Interviewer: The target is the phosphocarrier protein NPr from Planctomyces sp. SH-PL14: MSETMTLNRTVTVVNENGLHMIPCSLMVRLIKDFQGDVRLSNGQHEADCKSMFDLLQLAAAPGTTLSLTVTGEQAEIMAEQISRFFENGFKLES

The starting binder is a nanobody: QVQLVETGGGLVQPGGSLRLSCTASGFTISDDYVTWYRQAPGKQRELVAVIGPDGDDINYTDSVRGRFTISRDNTKNMVYLQMNSLKPEDTAVYYCNVADYDSWGQGTQVTVSS

Folding the sequences together gives this model.
């Protein structure tokens, strides 16, 4: 029952310091074992979320809205995990 | 008590080489991503290179790829940036940063000029 899906969502940076080194490293850890592709875009640049460099290059400031694209098996679960990560201000549990 | 210190900068001619060092005291950097940034006068800080905790996940900004090499020696609690084939556009203050350390040090000045 495994199927590859592509999901698109909008996420917003809500923490005061934005997408800095700590959130980026946590996101890489969150995604590293996912058997698929995870992308974030600010409309001009697209980051591979398995790449620390790509995430840092986005330099997303507080209030920035990003397009999240998740492709793979269990993409819905991964997209939900990433969405919650953004919603919680890059904290693993509130 | 916790410090990141950048050293190794200087004045060099175009085509020259420098090796920058990032030294940590008061904490261990072996479990963290380490980055080098640079800032030219009047410009925003620019990401230059990144290295992961195991020496994996190495990447560079396009303008330095093939000329700069980031490396780490966790036994010495140090990270290095080897800069070869330096160009005037590389002139900047260079800073290292670590995920658990959110303050910026003084950096080390690199000046590439004939």
């Amino acid at each position: 029952m495994s199927e590859t899906m592509t999901l698109n969502r909008t996420v917003t940076v809500v923490n005061e310091n934005g997408l800095h080194m700590i959130p980026c490293s946590l996101m890489v850890r969150l995604i590293k074992d996912f058997q698929g592709d995870v992308r974030l875009s600010n409309g001009q640049h697209e980051a591979d979320c398995k790449s620390m460099f790509d995430l840092l290059q986005l330099a997303a400031a507080p209030g920035t809205t990003l397009s999240l694209t998740v492709t793979g098996e269990q993409a819905e679960i991964m997209a939900e995990q990433i969405s919650r990560f953004f919603e919680n201000g890059f904290k693993l549990e509130s | 008590q916790v410090q990141l210190v950048e050293t190794g900068g200087g004045l060099v001619q175009p085509g020259g080489s420098l090796r920058l060092s990032c030294t940590a005291s008061g904490f261990t950097i072996s479990d963290d991503y380490v980055t080098w940034y640079r800032q030219a006068p009047g410009k925003q800080r620019e990401l230059v290179a990144v290295i992961g905790p195991d020496g994996d996940d190495i990447n560079y900004t396009d303008s330095v790829r093939g000329r700069f090499t980031i490396s780490r020696d966790n036994t010495k609690n140090m990270v290095y940036l080897q800069m070869n084939s330096l160009k005037p556009e590389d002139t900047a203050v260079y800073y290292c940063n670590v995920a658990d350390y959110d303050s910026w040090g003084q950096g080390t000045q690199v000046t590439v000029s004939s």

Where do they meet?

Designer: On a helical, largely hydrophobic patch. Numbering each chain sequentially, the binder's Thr35 and Asn97 rest on the target's Met21. Binder Tyr33 and Val50 meet target Met52, while Val50, Asn59 and framework Leu47 gather around target Phe53, with Leu47 also reaching Leu56. All structures and binding outcomes here are computed, and none is measured.

Interviewer: Each trial replaces binder residues in the working design, the best so far, and the contacts we name are target residues. Take Tyr33 to Leu in CDR1 and Asn97 to Trp in CDR3. The originals touch Met52 and Met21, respectively. Does this help or hurt?

Designer: It hurts predicted binding badly, and no reliable pose emerges. Losing an aromatic face against methionine could matter, as could crowding from tryptophan.

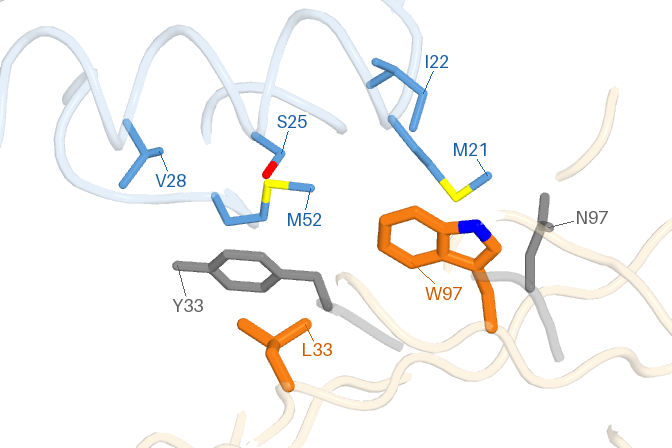
Tyr33 to Leu and Asn97 to Trp near target Met21 and Met52, with old side chains gray, new ones orange and target residues blue. The close-ups each come from a single predicted structure, whose polar contacts are dashed; the description keeps to bonds found in a majority of the models.

Interviewer: Tyr33 to Ile, with Ala99 to Ile in CDR3. The tyrosine lies on Met52, and the alanine grazes Met21, Ile22 and Ser25. Positive, negative or null for affinity?

Designer: Strongly negative, most likely. The binder has no convincing placement. Branched isoleucine may replace a flat ring poorly, or be too bulky at 99.

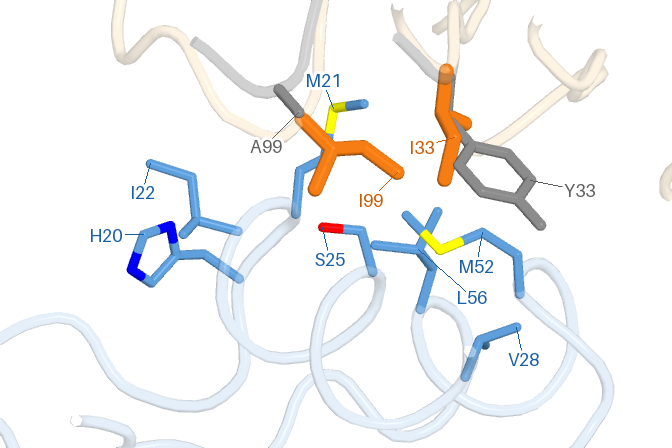
Tyr33 to Ile and Ala99 to Ile, overlaid on the earlier pose near target Met21, Ile22 and Met52.

Interviewer: How would Tyr33 to Asp, Val50 to Ala in CDR2, and Asn97 to Ser change engagement? Together the originals cover Met21, Met52 and Phe53.

Designer: Predicted engagement weakens greatly, leaving the pose uncertain. All three side chains shrink and one gains a charge, which probably suits this greasy surface poorly.

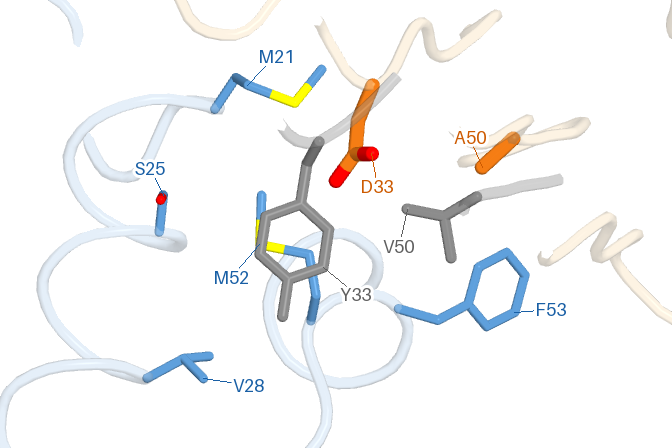
Tyr33 to Asp and Val50 to Ala near target Met52 and Phe53.

Interviewer: Verdict on Tyr33 to Ile with Val98 to Leu in CDR3? The tyrosine touches Met52, while the valine only brushes Met21.

Designer: Very detrimental in the prediction, again without a dependable pose. Every trial so far removes the ring at 33, which casts suspicion on that loss, though it never occurs alone.

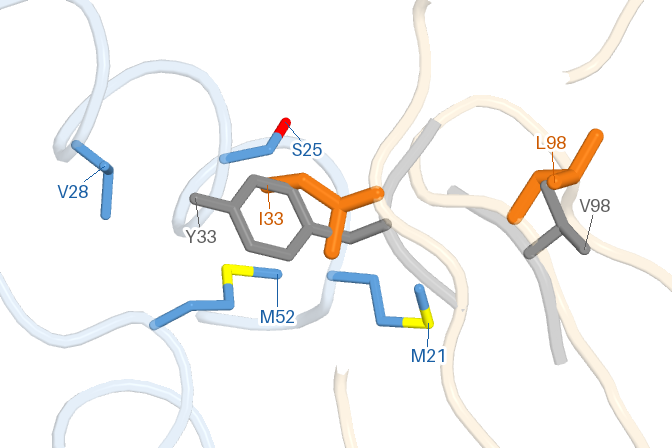
Tyr33 to Ile and Val98 to Leu near target Met21 and Met52.

Interviewer: CDR1's Asp31 skims Arg29, and Asn97 rests on Met21. True or false: Asp31 to Asn with Asn97 to Tyr would favor binding.

Designer: False; it is predicted to disfavor binding. Tyr97 still meets Met21, but Asn31 has no lasting contact. The cost could be a lost attraction to arginine or extra bulk at 97.

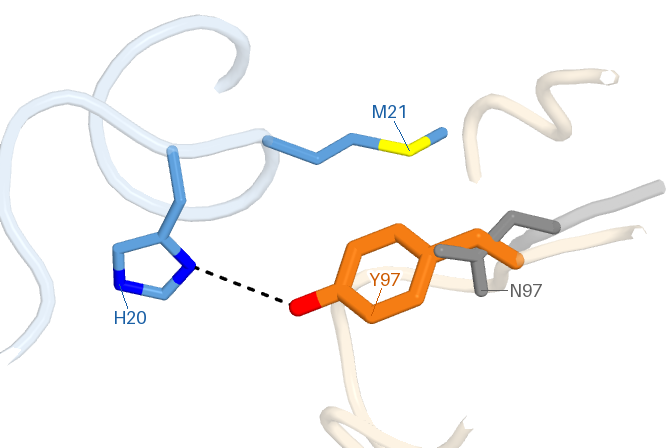
Asn97 to Tyr beside target His20 and Met21.

Interviewer: Tyr33 to Trp, Val34 to Gly and Ala99 to Gly. Tyr33 sits on Met52, its neighbor Val34 has no stable contact, and Ala99 grazes Met21, Ile22 and Ser25. Help or hurt?

Designer: It helps predicted binding, and all three enter the working design. Trp33 keeps Met52, Gly99 just brushes Met21, and Gly34 stays clear. The binder's Asp100 now settles against Ile22. A broader ring may cover methionine better, while the glycines may let the loops fit closer.

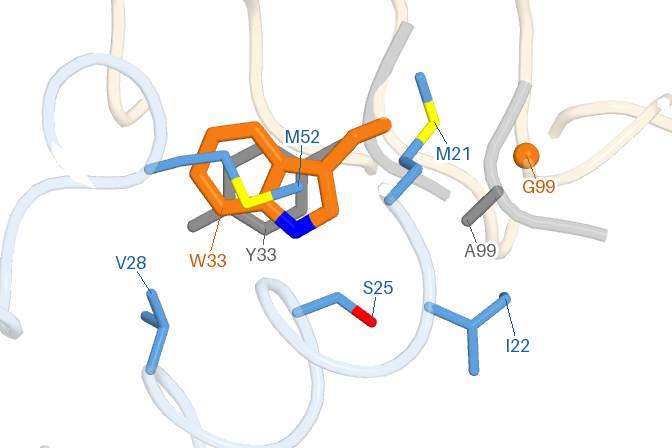
Tyr33 to Trp and Ala99 to Gly near target Met21, Ile22 and Met52.

Interviewer: Rate Gly34 to Val with Ile58 to Thr in CDR2. Neither original holds a contact.

Designer: Negative for affinity, most likely. Val34 grazes Met21, and Thr58 stays off the target. The contacts don't explain the decline; either replacement might alter loop shape.

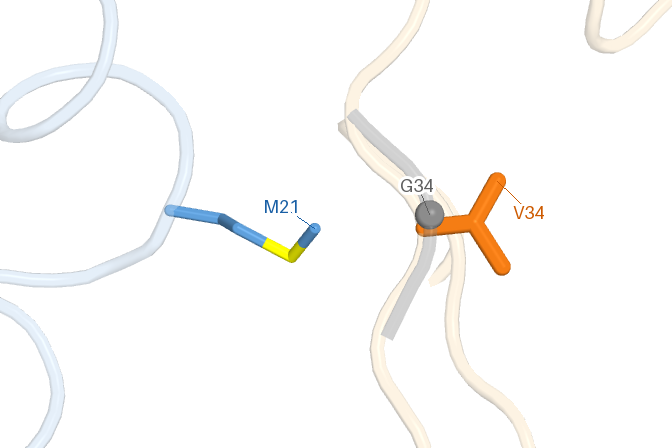
Gly34 to Val beside target Met21.

Interviewer: What happens to engagement with Ser30 to Glu in CDR1 and Asp102 to Gly in CDR3? Neither consistently touches the target.

Designer: Predicted engagement is essentially unchanged, so the working design stays. Neither new residue makes a contact, which may explain the indifference to moving a charge.

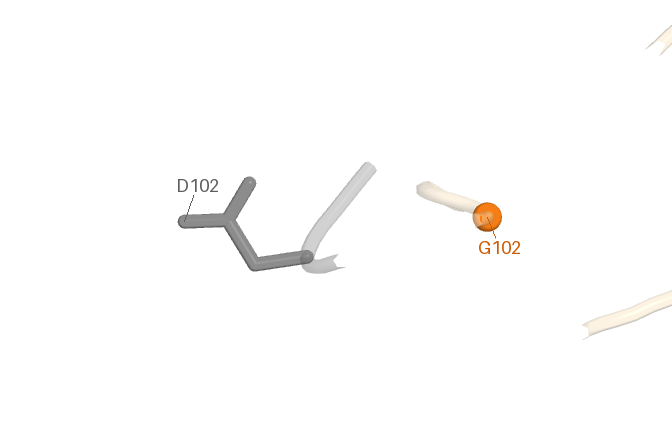
Asp102 to Gly, with the old binder overlaid on the new pose and no target residue close enough to draw.

Interviewer: Verdict on Asn59 to Tyr with Val98 to Ile? CDR2's Asn59 lies against Phe53, and Val98 brushes Met21.

Designer: Severely detrimental, as modelled. Yet Tyr59 touches both Ser51 and Phe53, Ile98 still brushes Met21, and the binder's Val50 picks up Met52. These contacts don't account for the loss: touching more need not mean fitting better.

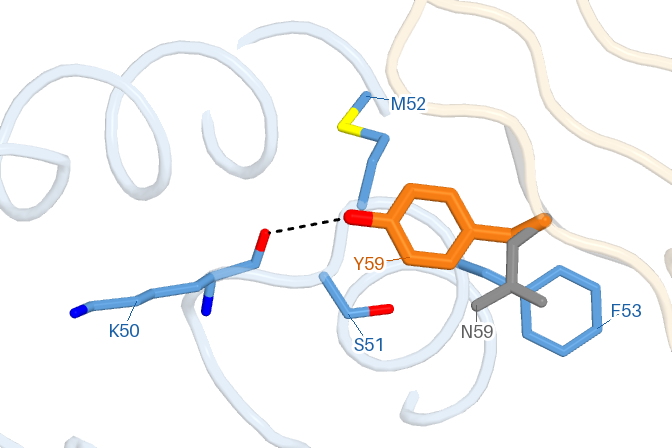
Asn59 to Tyr near target Ser51 and Phe53.

Interviewer: Trp33 covers Met52. CDR3's Asp100 nestles against His20, Met21 and Ile22, hydrogen bonding to the histidine and the backbone of the other two. True or false: Trp33 to Gln with Asp100 to Leu would favor binding.

Designer: False; predicted binding falls sharply, with no trustworthy pose. Glutamine lacks the ring, and leucine's side chain cannot accept hydrogen bonds where a helix begins. Either loss could be responsible.

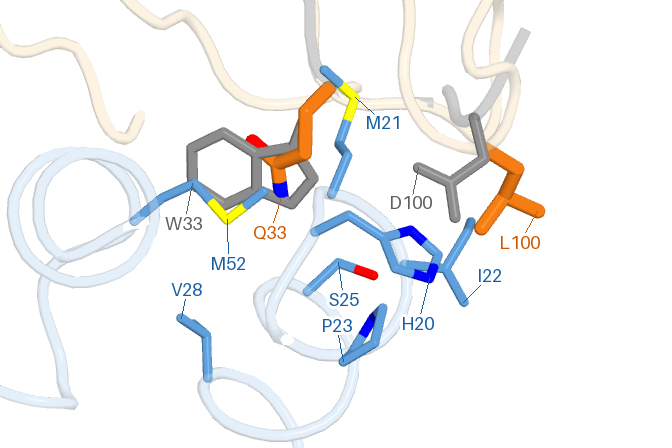
Trp33 to Gln and Asp100 to Leu, overlaid on the earlier pose near target His20, Met21, Ile22 and Met52.

Interviewer: Does Thr35 to Ile with Asp100 to Glu help or hurt? CDR1's Thr35 touches Met21, and Asp100 makes those same hydrogen bonds.

Designer: Neither, by the prediction, so neither is kept. Ile35 reaches Leu56 as well as Met21, while the longer Glu100 loses contact. Added hydrophobic packing may offset the lost bonds, or those bonds may matter little.

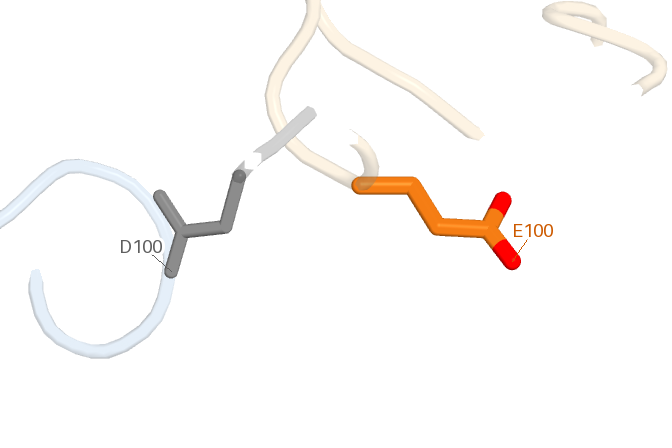
Asp100 to Glu, with the old binder overlaid on the new pose and no target residue within drawing range.

Interviewer: Rate Ser30 to Glu with Asp32 to Tyr. Both are CDR1 positions without a regular contact.

Designer: Positive for affinity, most likely, and both are carried forward. Tyr32 lies against Ile22, while Glu30 touches nothing steadily. A ring covering that hydrophobic side chain is a plausible reason, although this pair doesn't isolate it.

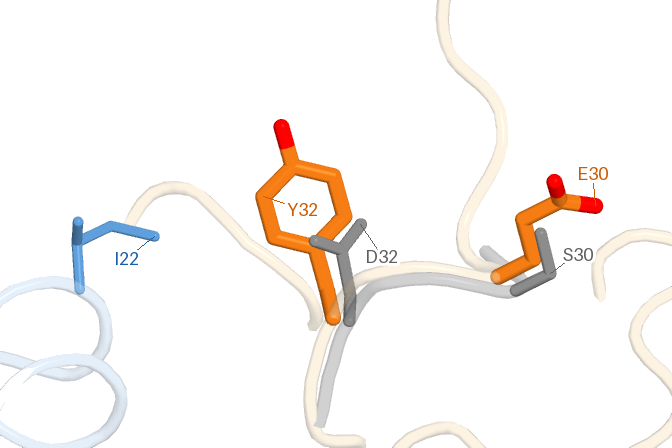
Asp32 to Tyr and Ser30 to Glu, shown with target Ile22.

Interviewer: How would Glu30 to Lys with Tyr32 to Asn affect engagement? Only the tyrosine has a contact, with Ile22.

Designer: Modelled engagement stays about level, and the working design stands. Neither Lys30 nor Asn32 holds a contact, so tyrosine looks dispensable here. Perhaps shedding aspartate at 32 matters as much as gaining a ring, or lysine compensates.

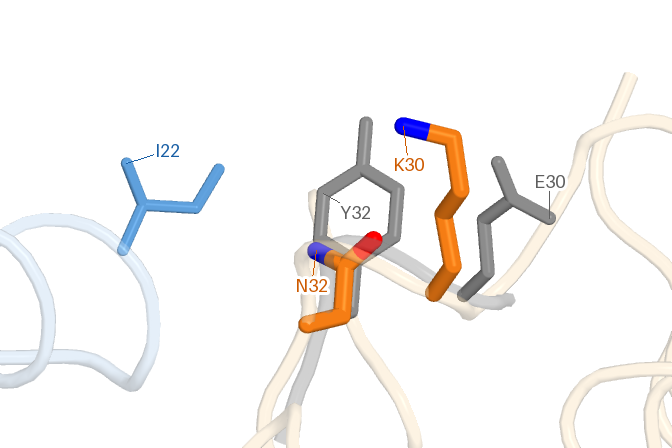
Tyr32 to Asn and Glu30 to Lys, shown with target Ile22.

Interviewer: Verdict on Gly52 to Ser in the binder's CDR2, with Asp102 to Leu? The glycine is clear of the target, and the aspartate now skims Asn17.

Designer: Beneficial in the prediction, and both join the working design. Leu102 leans on Asn17 and His20 in a target loop, plausibly extending the buried surface. Ser52 makes no contact but could steady its own loop.

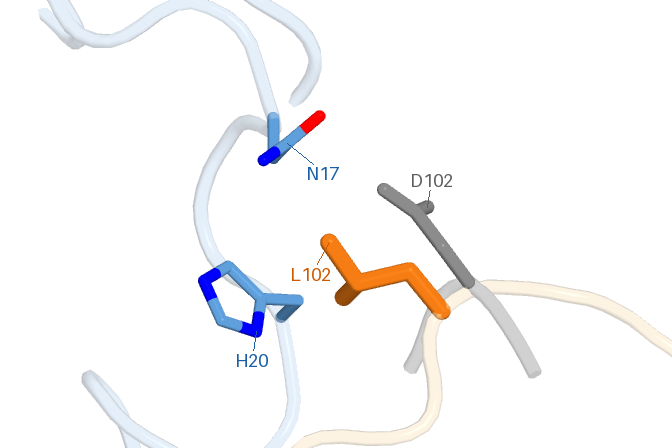
Asp102 to Leu beside target Asn17 and His20.

Interviewer: Val50 rests on Phe53, and Gly99 grazes Met21 and Ile22. True or false: Val50 to Phe with Gly99 to Val would favor binding.

Designer: False; it is expected to disfavor binding heavily, and no credible pose appears. Both replacements add volume where the partners already meet, so crowding seems likely.

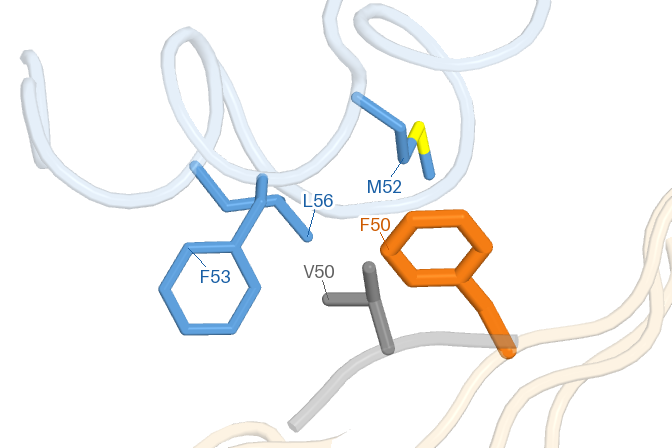
Val50 to Phe near target Met52, Phe53 and Leu56.

Interviewer: Asn59 to Ile with Gly99 to Ser, where the asparagine touches Phe53 and the glycine skims Met21 and Ile22. Help or hurt?

Designer: It hurts greatly in the prediction, leaving the placement unresolved. Even serine may be awkward at 99, or branched isoleucine may fit poorly beside Phe53.

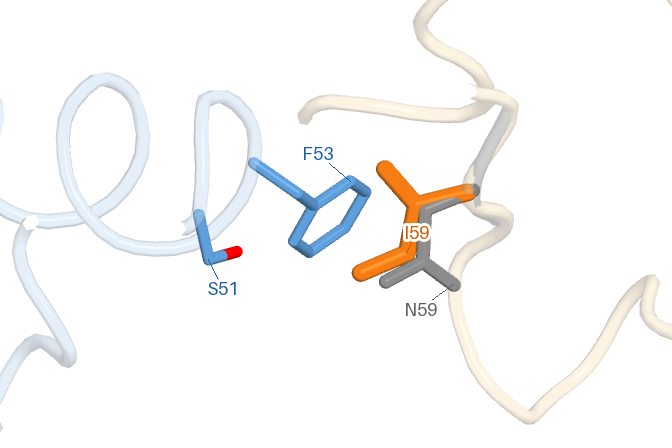
Asn59 to Ile, overlaid on the earlier pose near target Ser51 and Phe53.

Interviewer: Rate Val50 to Tyr with Leu102 to Thr. The valine meets Phe53, and the leucine meets Asn17 and His20.

Designer: Strongly negative for affinity, most likely, and the pose shifts. Tyr50 spans Met21, Phe53 and Leu56, while Thr102 moves to Pro62. Binder Trp33 gains Met21, Leu47 gains Gln57, and Tyr37 hydrogen bonds to the backbone of Leu56. However, Tyr32 loses Ile22 and Asn97 loses Met21. The large ring may pry the binder away from a better fit, or losing leucine may release it.

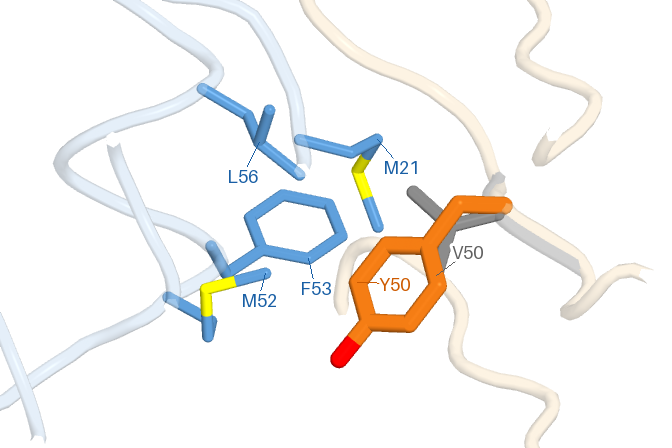
Val50 to Tyr, with the old binder overlaid on the new pose near target Met21, Phe53 and Leu56.

Interviewer: How would Tyr32 to Asp with Trp33 to Tyr change engagement? Tyr32 touches Ile22, and Trp33 lies on Ser25 and Met52.

Designer: Predicted engagement weakens. Asp32 loses Ile22, Tyr33 keeps both contacts, and binder Val50 gains Met52. The smaller ring or the restored charge could be the cost.

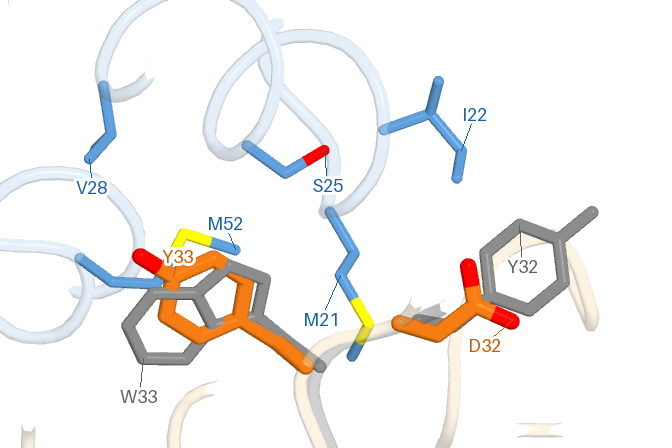
Trp33 to Tyr and Tyr32 to Asp near target Ile22, Ser25 and Met52.

Interviewer: Which design comes out best overall?

Designer: The one carrying Glu30, Tyr32, Trp33, Gly34, Ser52, Gly99 and Leu102. It is predicted to bind far better than the start, with a confidently modelled interface: QVQLVETGGGLVQPGGSLRLSCTASGFTIEDYWGTWYRQAPGKQRELVAVISPDGDDINYTDSVRGRFTISRDNTKNMVYLQMNSLKPEDTAVYYCNVGDYLSWGQGTQVTVSS

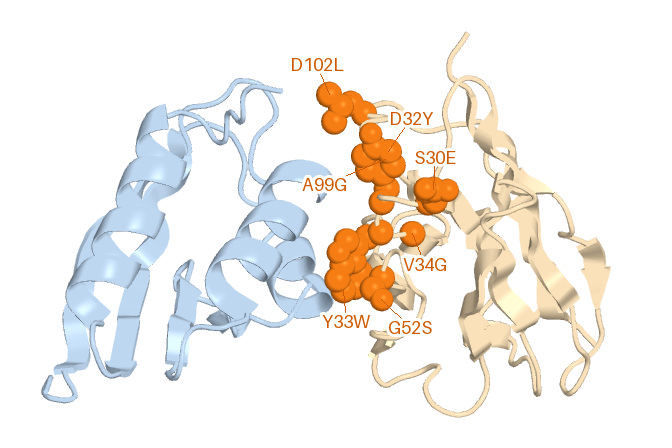
The final complex, with the target pale blue, the binder pale orange and side chains differing from the start as orange spheres.

Interviewer: What does this target want from a binder?

Designer: The predictions favor an aromatic at binder position 33, with tryptophan in the best design, over target Met52 and Ser25. They favor modest side chains in the center: the binder's Thr35 and Asn97 on target Met21, and its Val50 and Asn59, alongside framework Leu47 and Thr61, around target Phe53. Glycine appears to suit 34 and 99. At the edge, the best design places Tyr32 and Asp100 against target Ile22, though both can be exchanged in some combinations, and Leu102 against target Asn17 and His20. Position 30 seems tolerant.

The predictions discourage removing the ring at 33, enlarging 50, 59, 97, 98 or 99, and perhaps aspartate at 32. Because replacements always come in groups, each preference is an inference, but together they suggest a compact center with added coverage around its rim.